# Shaping a minibinder for DnaJ homolog subfamily C member 27

A phenylalanine sits on a helix of the target, DnaJ homolog subfamily C member 27, near a strand whose backbone can pair with a binder's. The binder here is a 63-residue minibinder. The structures are all computed, so every effect on binding is a prediction and none is a measurement.

Target sequence: MEANIPKRKDPGKSLRIKVISMGNAEVGKVRNEFYKDTQGVILVYDVGQKDSFDALDAWLAEMKQDLGPHGNMENIVFAVCANKIDCAKHRCVDESEGRLWAESKGFLYFETSAQTGEGISEMFQTFYVSIVDLCENGGKRPITNSSASFTKEQADTIRRIRNSKDSWDMLGVKPGDSRDEVNKAYRKLAVLLHPDKCVAPGSEDAFKAVVNARTALLKNIK

Starting binder: RYRVTVKVYRASDDATDEERRRLREAQERGFTLTTTDEEGGEVIMIILRHGYLAEVIIEELPQ

Modelled complex:
């Protein structure tokens, strides 16, 4: 297997990459000095274990607290690795959910299989190139994972819709609300998620779900 | 050419004895990344497969 790591303009300086491959029990076990001198972080979750994906948010919160007010996470390249894509029948976290999470934060996203090696070489090469570019540009990077493609509001809304329990919850209305209130809530979501304005991962499925929820609720309201 | 060293902070209970041996060797000796370095690929796969917490240090070697 070929390991394609591009040459650096300033050779001799080491790069420190932290690989955090986690189950849900690992939050809070890493000391502050672990992230010292870190240029890259790889966050790994198992697509077949929801808890490992859910742990990513808690991990980021702990890291942000541990780095403190110095706030240098912008000088670190993050990659999210959705691992074990070959076990599709056991998959609990679909690609759009994981990609939405990563890209909404400006992180690189990769689907990998540690069993077959699929995706690992591409992930490592892209990740290393991004770190070298960041280091050589003084902490400024070319716009490559621009969050300008979709907003935090769009991403948060798609995640909420994905996790909703019923049609009332999905539209953000209460049982007993009028037809007008349902339609008003629907229009707000439809504008936010319209395919012309929203290219976030999972937005098309979220839009379809919102349309279906409206239809279902209006059948029961006269 | 790149020299890669690995430092593992948490060992996995589900790794095989052979996988643990390969990680120990990578920690003690490091390995060199070249265009054909299959050992490096296998070490990364073990880290990803078993949920290790690790540091990978990459140093560019002079020609």
């Amino acid at each position: 297997m070929e390991a394609n790591i591009p040459k650096r303009k300033d050779p001799g300086k080491s790069l420190r990459i932290k690989v955090i491959s986690m189950g849900n029990a690992e939050v809070g076990k890493v000391r502050n000095e672990f992230y010292k001198d870190t240029q890259g972080v790889i966050l790994v979750y198992d697509v077949g274990q929801k808890d490992s994906f859910d742990a990513l948010d808690a991990w980021l919160a702990e890291m942000k607290q541990d780095l403190g007010p110095h706030g240098n996470m912008e000088n670190i390249v993050f990659a999210v690795c959705a691992n074990k894509i070959d076990c599709a029948k056991h998959r609990c976290v679909d690609e759009s959910e994981g990609r939405l999470w990563a890209e909404s934060k400006g992180f690189l996203y990769f689907e990998t299989s540690a069993q077959t090696g699929e995706g690992i070489s591409e992930m490592f090469q892209t990740f290393y190139v991004s770190i070298v570019d960041l280091c050589e540009n003084g902490g400024k990077r070319p716009i490559t994972n621009s969050s300008a493609s979709f907003t935090k509001e769009q991403a948060d809304t798609i995640r909420r819709i994905r996790n909703s329990k019923d049609s009332w919850d999905m539209l953000g209305v209460k049982p007993g609300d009028s037809r007008d209130e349902v339609n008003k809530a629907y229009r707000k979501l439809a504008v936010l998620l319209h395919p012309d304005k929203c290219v976030a991962p999972g937005s098309e499925d979220a839009f379809k779900a919102v349309v279906n929820a409206r239809t279902a609720l209006l059948k029961n309201i006269k | 050419r790149y020299r890669v060293t690995v430092k593992v902070y948490r060992a996995s209970d589900d790794a095989t004895d052979e996988e643990r041996r390969r990680l120990r060797e990578a920690q003690e000796r490091g390995f060199t990344l070249t265009t054909t370095d299959e050992e490096g690929g296998e070490v990364i796969m073990i880290i990803l497969r078993h949920g290790y917490l690790a540091e990978v240090i990459i140093e560019e070697l002079p020609q």

That phenylalanine is the target's F124. At the start, the binder's third strand pairs with target L15, I17 and V19, while its second helix lies against target A114, G117 and I120. Each round mutates the working design, meaning the best binder so far, and is judged against it.

## Round 1: E to Q at position 38, E to D at position 60

Do these mutations damage predicted binding? They don't; it is stable. Binder Q38 gives up the contact with target M1. The shorter D60 stays against target P11 and trades a hydrogen bond to the backbone of target R8 for a salt bridge with that residue. Gains and losses may cancel, and neither mutation is kept.

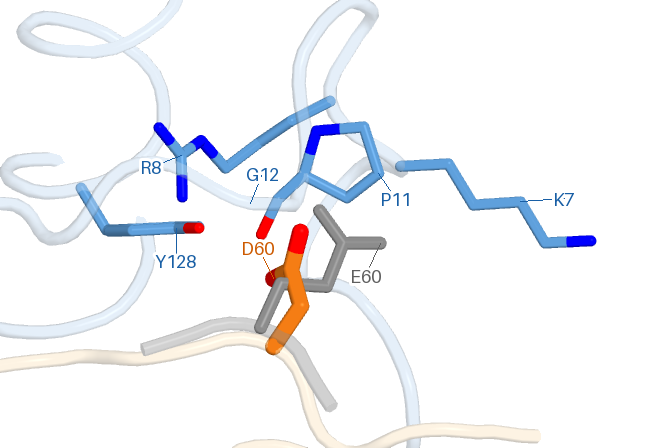
E to D at position 60, with the old side chain gray, the new one orange and target residues, including R8 and P11, blue. In every panel, a dashed line is a polar contact in that particular model; the text goes by what most predictions agree on, which may be fewer bonds.

## Round 2: V to L at position 56

With leucine here, does predicted binding drop? No, it climbs. Binder L56 keeps valine's backbone hydrogen bond with target I17 and also reaches target V19 and F124. The extra carbon probably fills hydrophobic space, outweighing binder Y2's lost contacts with target I5 and P6. L56 joins the working design.

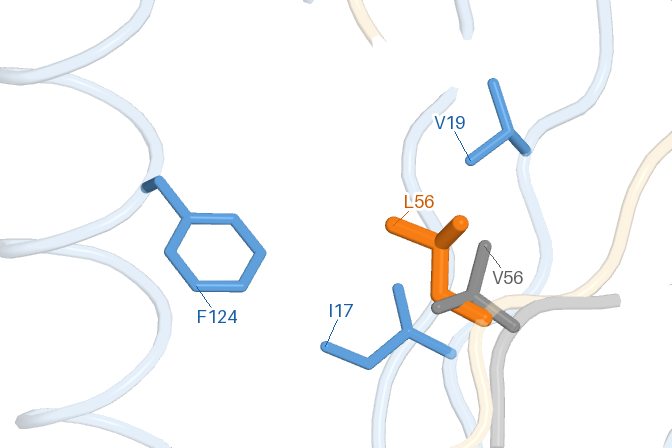
V to L at position 56, with target I17, V19 and F124.

## Round 3: L to E at position 56, E to Q at position 59

Does this pair improve binding, or is it a liability? It's a large predicted liability, and the binder cannot be placed reliably. A charge where binder L56 meets the nonpolar target V19 and F124 is a likely cause, though the change to binder E59, which touches target S14, may contribute. Both are dropped.

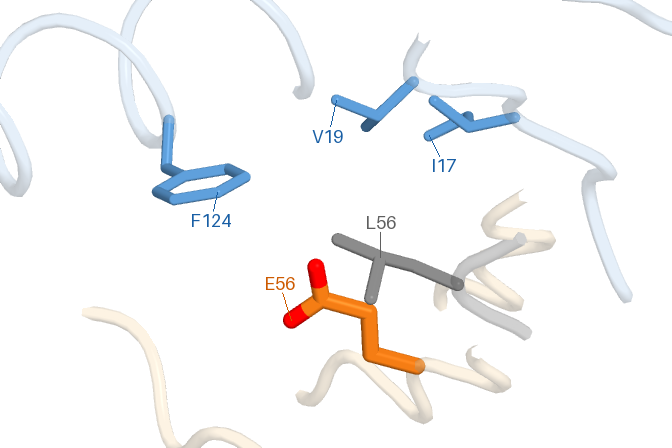
L to E at position 56, with target I17, V19 and F124.

## Round 4: E to W at position 55

Does tryptophan here damage binding? It does; predicted binding suffers badly, and no dependable complex emerges. Binder E55 forms salt bridges with target R16 and K18. A bulky, neutral ring cannot supply that opposite charge, which probably explains the loss. E55 stays.

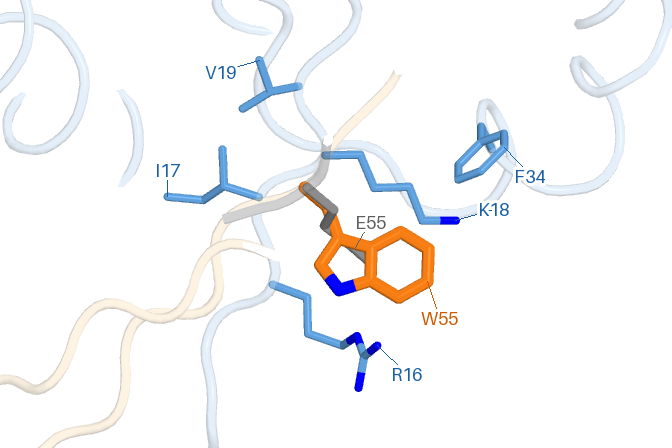
E to W at position 55, with target R16, K18 and F34.

## Round 5: R to E at position 10

Does predicted binding drop when this charge is reversed? No, it holds steady. Binder R10 only grazes target E26 in the working design, and E10 rests against it despite their like charges. This pairing seems to matter little, and R10 remains.

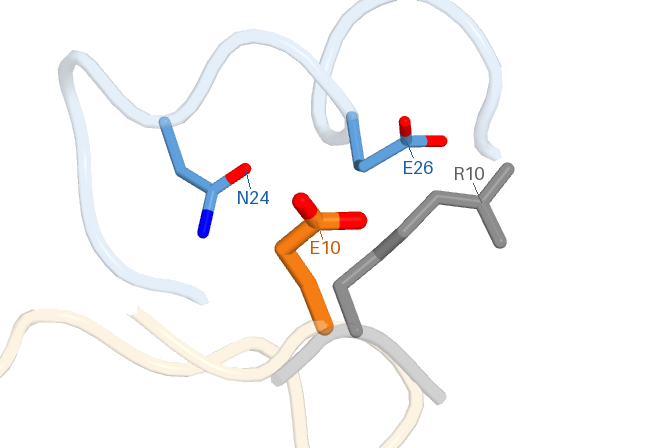
R to E at position 10, with target N24 and E26.

## Round 6: L to M at position 56

Does methionine improve binding, or is it a liability? It's predicted to be a serious liability, leaving the binder's placement uncertain. Methionine is nonpolar too, but longer and unbranched, so the fit against target V19 and F124 may depend on leucine's shape. The binder keeps L56.

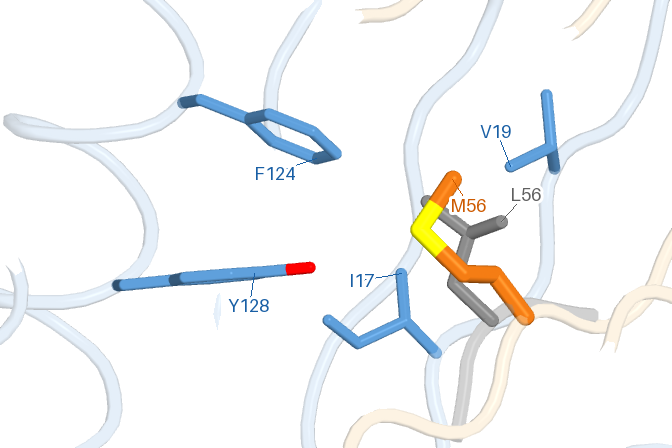
L to M at position 56, with target V19, F124 and Y128.

## Round 7: I to W at position 44, P to V at position 62

Do these two damage binding? They do; modelled binding suffers greatly, with no trustworthy bound structure. Binder I44 nestles against target I120 and F124, where tryptophan may be too large. Binder P62 has no lasting target contact, but its replacement could share the blame. Neither is kept.

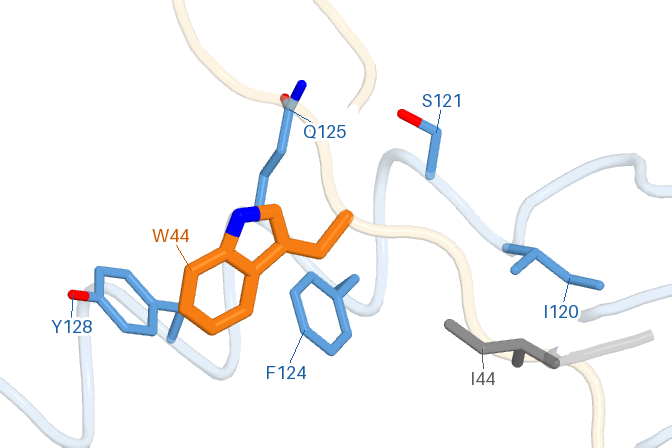
I to W at position 44, laid onto the earlier design's pose, with target I120, F124 and Y128.

## Round 8: T to G at position 34, R to S at position 49

Does predicted binding drop in this variant? No, it climbs. Binder S49 loses arginine's hydrogen bond to the backbone of target A114 and merely brushes target N83 and I85. Binder position 34, in a loop, makes no stable target contact before or after. The contacts don't explain the gain, and the mutations are carried forward together.

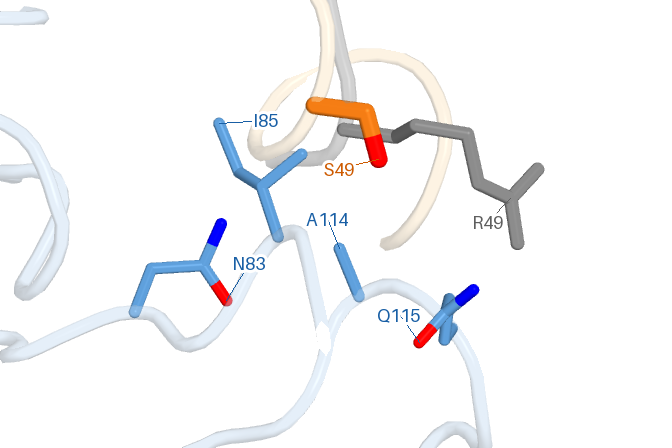
R to S at position 49, with target N83, I85 and A114.

## Round 9: L to F at position 56

Is phenylalanine an improvement or a liability? It's a major liability for predicted binding. Binder F56 retains the backbone hydrogen bond with target I17 and the contact with target V19, but no longer meets target F124. The rigid ring apparently cannot settle where leucine does, so L56 stays.

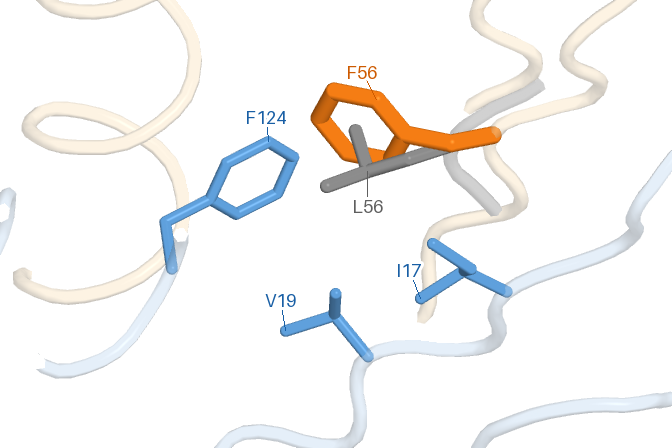
L to F at position 56, with target I17, V19 and F124.

## Round 10: Y to F at position 2, E to G at position 55

Does this pair damage binding? It does; computed binding suffers severely, and the bound arrangement is unclear. Binder Y2 leans on target Y128, and phenylalanine preserves its ring. Glycine is the likelier culprit, since it removes the salt bridges to target R16 and K18 and tends to loosen strands, but the effects are not separated. Both are discarded.

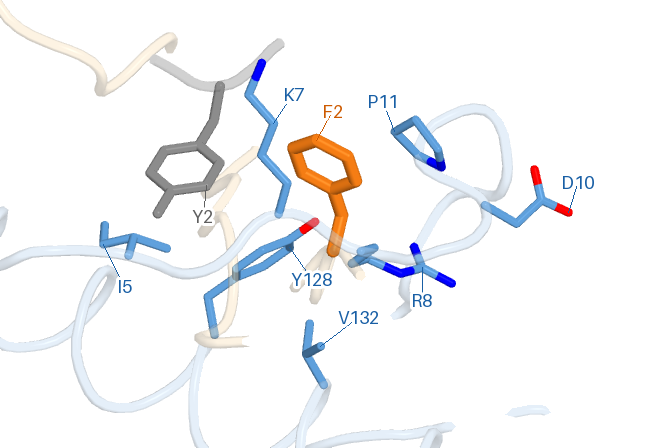
Y to F at position 2, laid onto the earlier design's pose, with target I5, P11 and Y128.

## Round 11: I to M at position 57, E to P at position 59

Does predicted binding drop with these strand mutations? Yes, it drops steeply, and no convincing complex results. In the working design, I57 touches target R16 and E59 touches target S14. Proline lacks a backbone amide hydrogen and may distort the pairing strand, though methionine could also play a part. Neither goes forward.

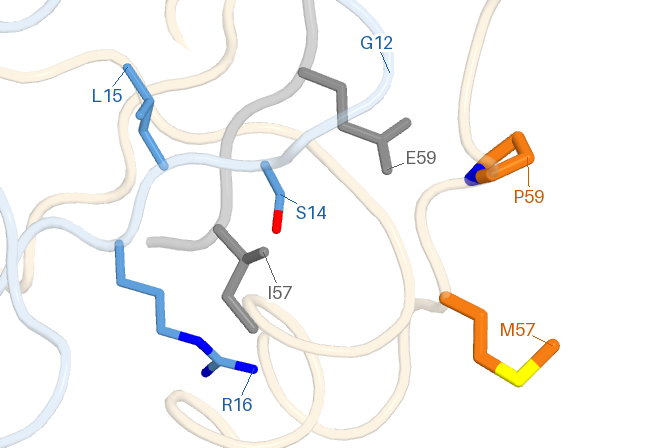
I to M at position 57 and E to P at position 59, laid onto the earlier design's pose, with target S14, L15 and R16.

## Round 12: G to M at position 41, S to R at position 49

Do these helix mutations improve binding, or are they a liability? They improve predicted binding. Where glycine only skims target I120, binder M41 lies against both I120 and S121. Binder R49 replaces serine's faint contacts with hydrogen bonds to target Q115 and the backbone of target A114.

The whole binder also shifts. Its Y52 gains a backbone hydrogen bond to target S21, and its L53 meets target M22 and W59. Meanwhile binder M45, I47 and L48 lose contact with target I120, V19 and V44, respectively. With so much moving, neither mutation earns sole credit, and both enter the working design.

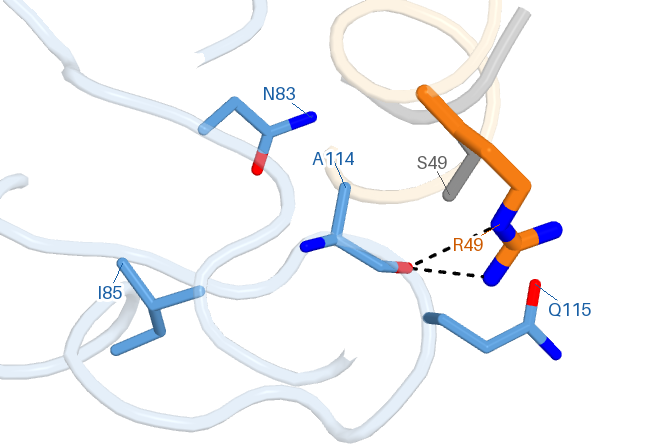
S to R at position 49, with target N83, A114 and Q115.

## Round 13: M to N at position 45, R to F at position 49

Do these replacements damage binding? They do; predicted binding suffers heavily, with no reliable placement. Binder M45 covers target A114 and G117, which the shorter, polar asparagine may fail to do. Phenylalanine cannot make arginine's side-chain hydrogen bonds to target A114 and Q115. Either could be responsible, and both are rejected.

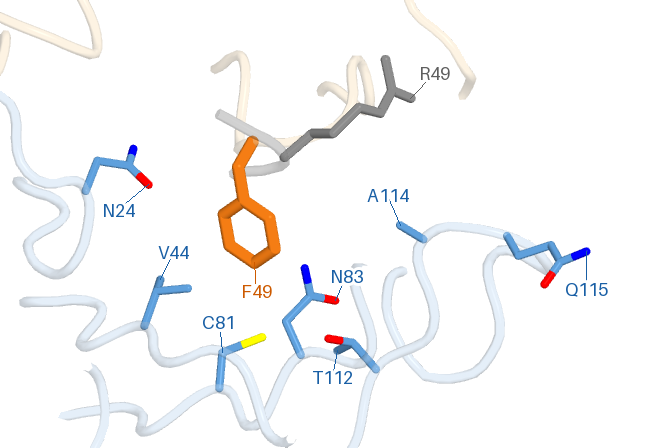
R to F at position 49, with target N83, A114 and Q115.

## Round 14: M to T at position 41, R to L at position 49

Does predicted binding drop here? Yes, it drops sharply, and the complex is left in doubt. Threonine probably lacks methionine's reach toward target I120 and S121, while leucine has no polar group to offer target A114 or Q115. The working design retains M41 and R49.

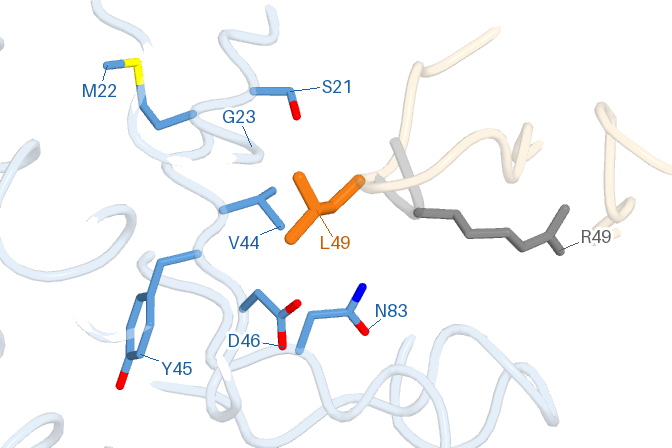
R to L at position 49, with target S21, V44 and N83.

## Round 15: L to A at position 33, E to L at position 55

Is this pair an improvement or a liability? It's a severe predicted liability, giving no well-defined complex. Alanine shortens a binder side chain that touches target F124, and leucine removes the charge that pairs with target K18. Both losses plausibly count, and neither mutation is kept.

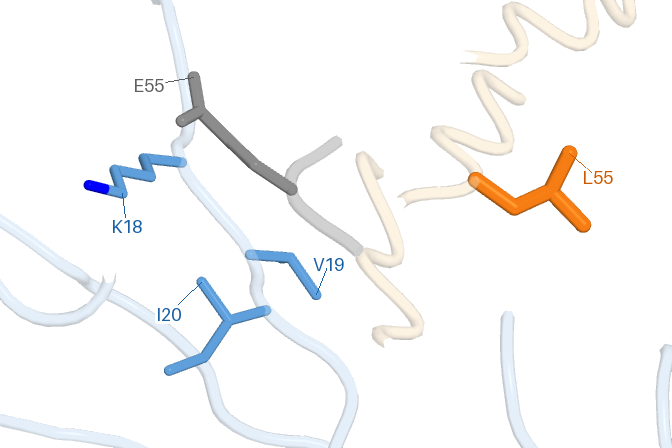
E to L at position 55, laid onto the earlier design's pose, with target K18, V19 and I20.

## Round 16: Y to S at position 52

Does serine in this loop damage binding? It does; predicted binding suffers. Binder S52 still bonds to target S21 through its backbone, but its neighbours rearrange. Binder L48 and H50 gain hydrogen bonds to target S21, and binder I47 meets target V19. However, binder A54 loses its backbone pairing with target S21, binder L53 leaves target M22, and binder R10 loses its bond to target E26. Tyrosine may help hold the loop in shape, and it stays.

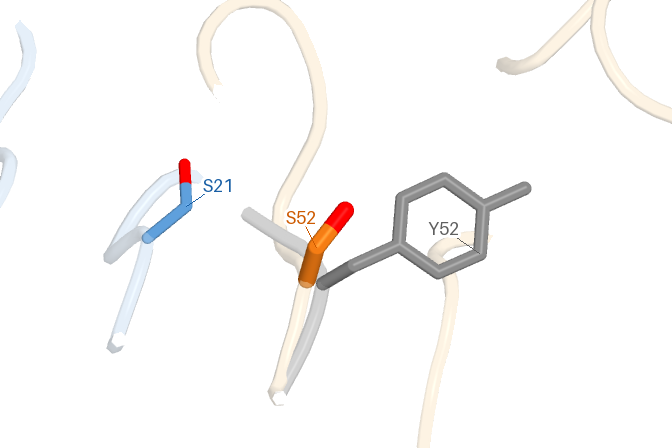
Y to S at position 52, with target S21.

## Round 17: K to R at position 7, Y to W at position 9

Does predicted binding drop with these first-strand mutations? No, it holds steady. Binder position 7 has no persistent target contact either way. Binder Y9 touches target V30 and F34, whereas W9 spreads over target R31, E33 and F34. The lost salt bridge between binder E55 and target K18 may offset any benefit, and the working design is unchanged.

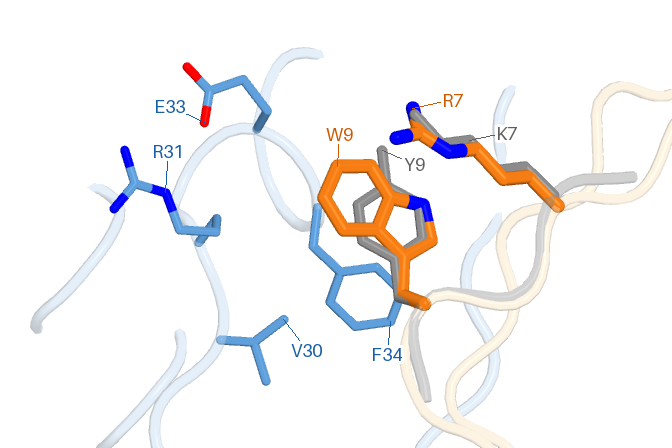
K to R at position 7 and Y to W at position 9, with target V30, R31, E33 and F34.

## Which design comes out ahead?

The round 12 design is best overall, with far better predicted binding than the start. It carries T to G at position 34, G to M at position 41 and V to L at position 56, with position 49 back to arginine.

Final binder: RYRVTVKVYRASDDATDEERRRLREAQERGFTLGTTDEEGMEVIMIILRHGYLAELIIEELPQ

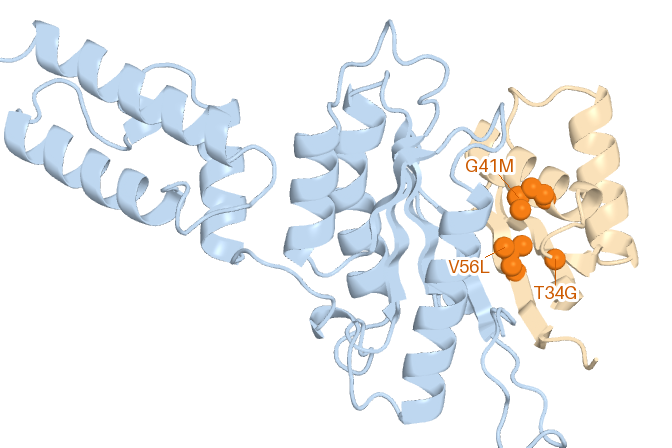
The final complex, with the target pale blue, the binder pale orange and the side chains that differ from the start as orange spheres.

## What does this target want from a binder?

The predictions favor a strand that pairs with the target's own. In the final complex, binder A54, L56 and I58 bond backbone to backbone with target S21, V19 and I17, two residues along from the starting register. Leucine is preferred at binder position 56, and glutamate at 55 complements target K18. Nonpolar binder L53 meets target M22, F34 and W59, while binder Y2, L33 and I58 gather around target F124.

On the binder's helix, the favored combination has methionines at 41 and 45, lying along the target from A114 to S121, and arginine at 49 donating hydrogen bonds, although serine there also appears in an improved variant. Tyrosine is preferred to serine at binder position 52, and positions 7, 9, 10, 38 and 60 tolerate the changes tried.

The predictions argue against methionine or phenylalanine at binder position 56 and tryptophan at 55. Less directly, because the evidence comes from paired mutations, they also discourage a negative charge at 56, other neutral residues at 55, proline at 59, tryptophan at 44 and nonpolar side chains at 49.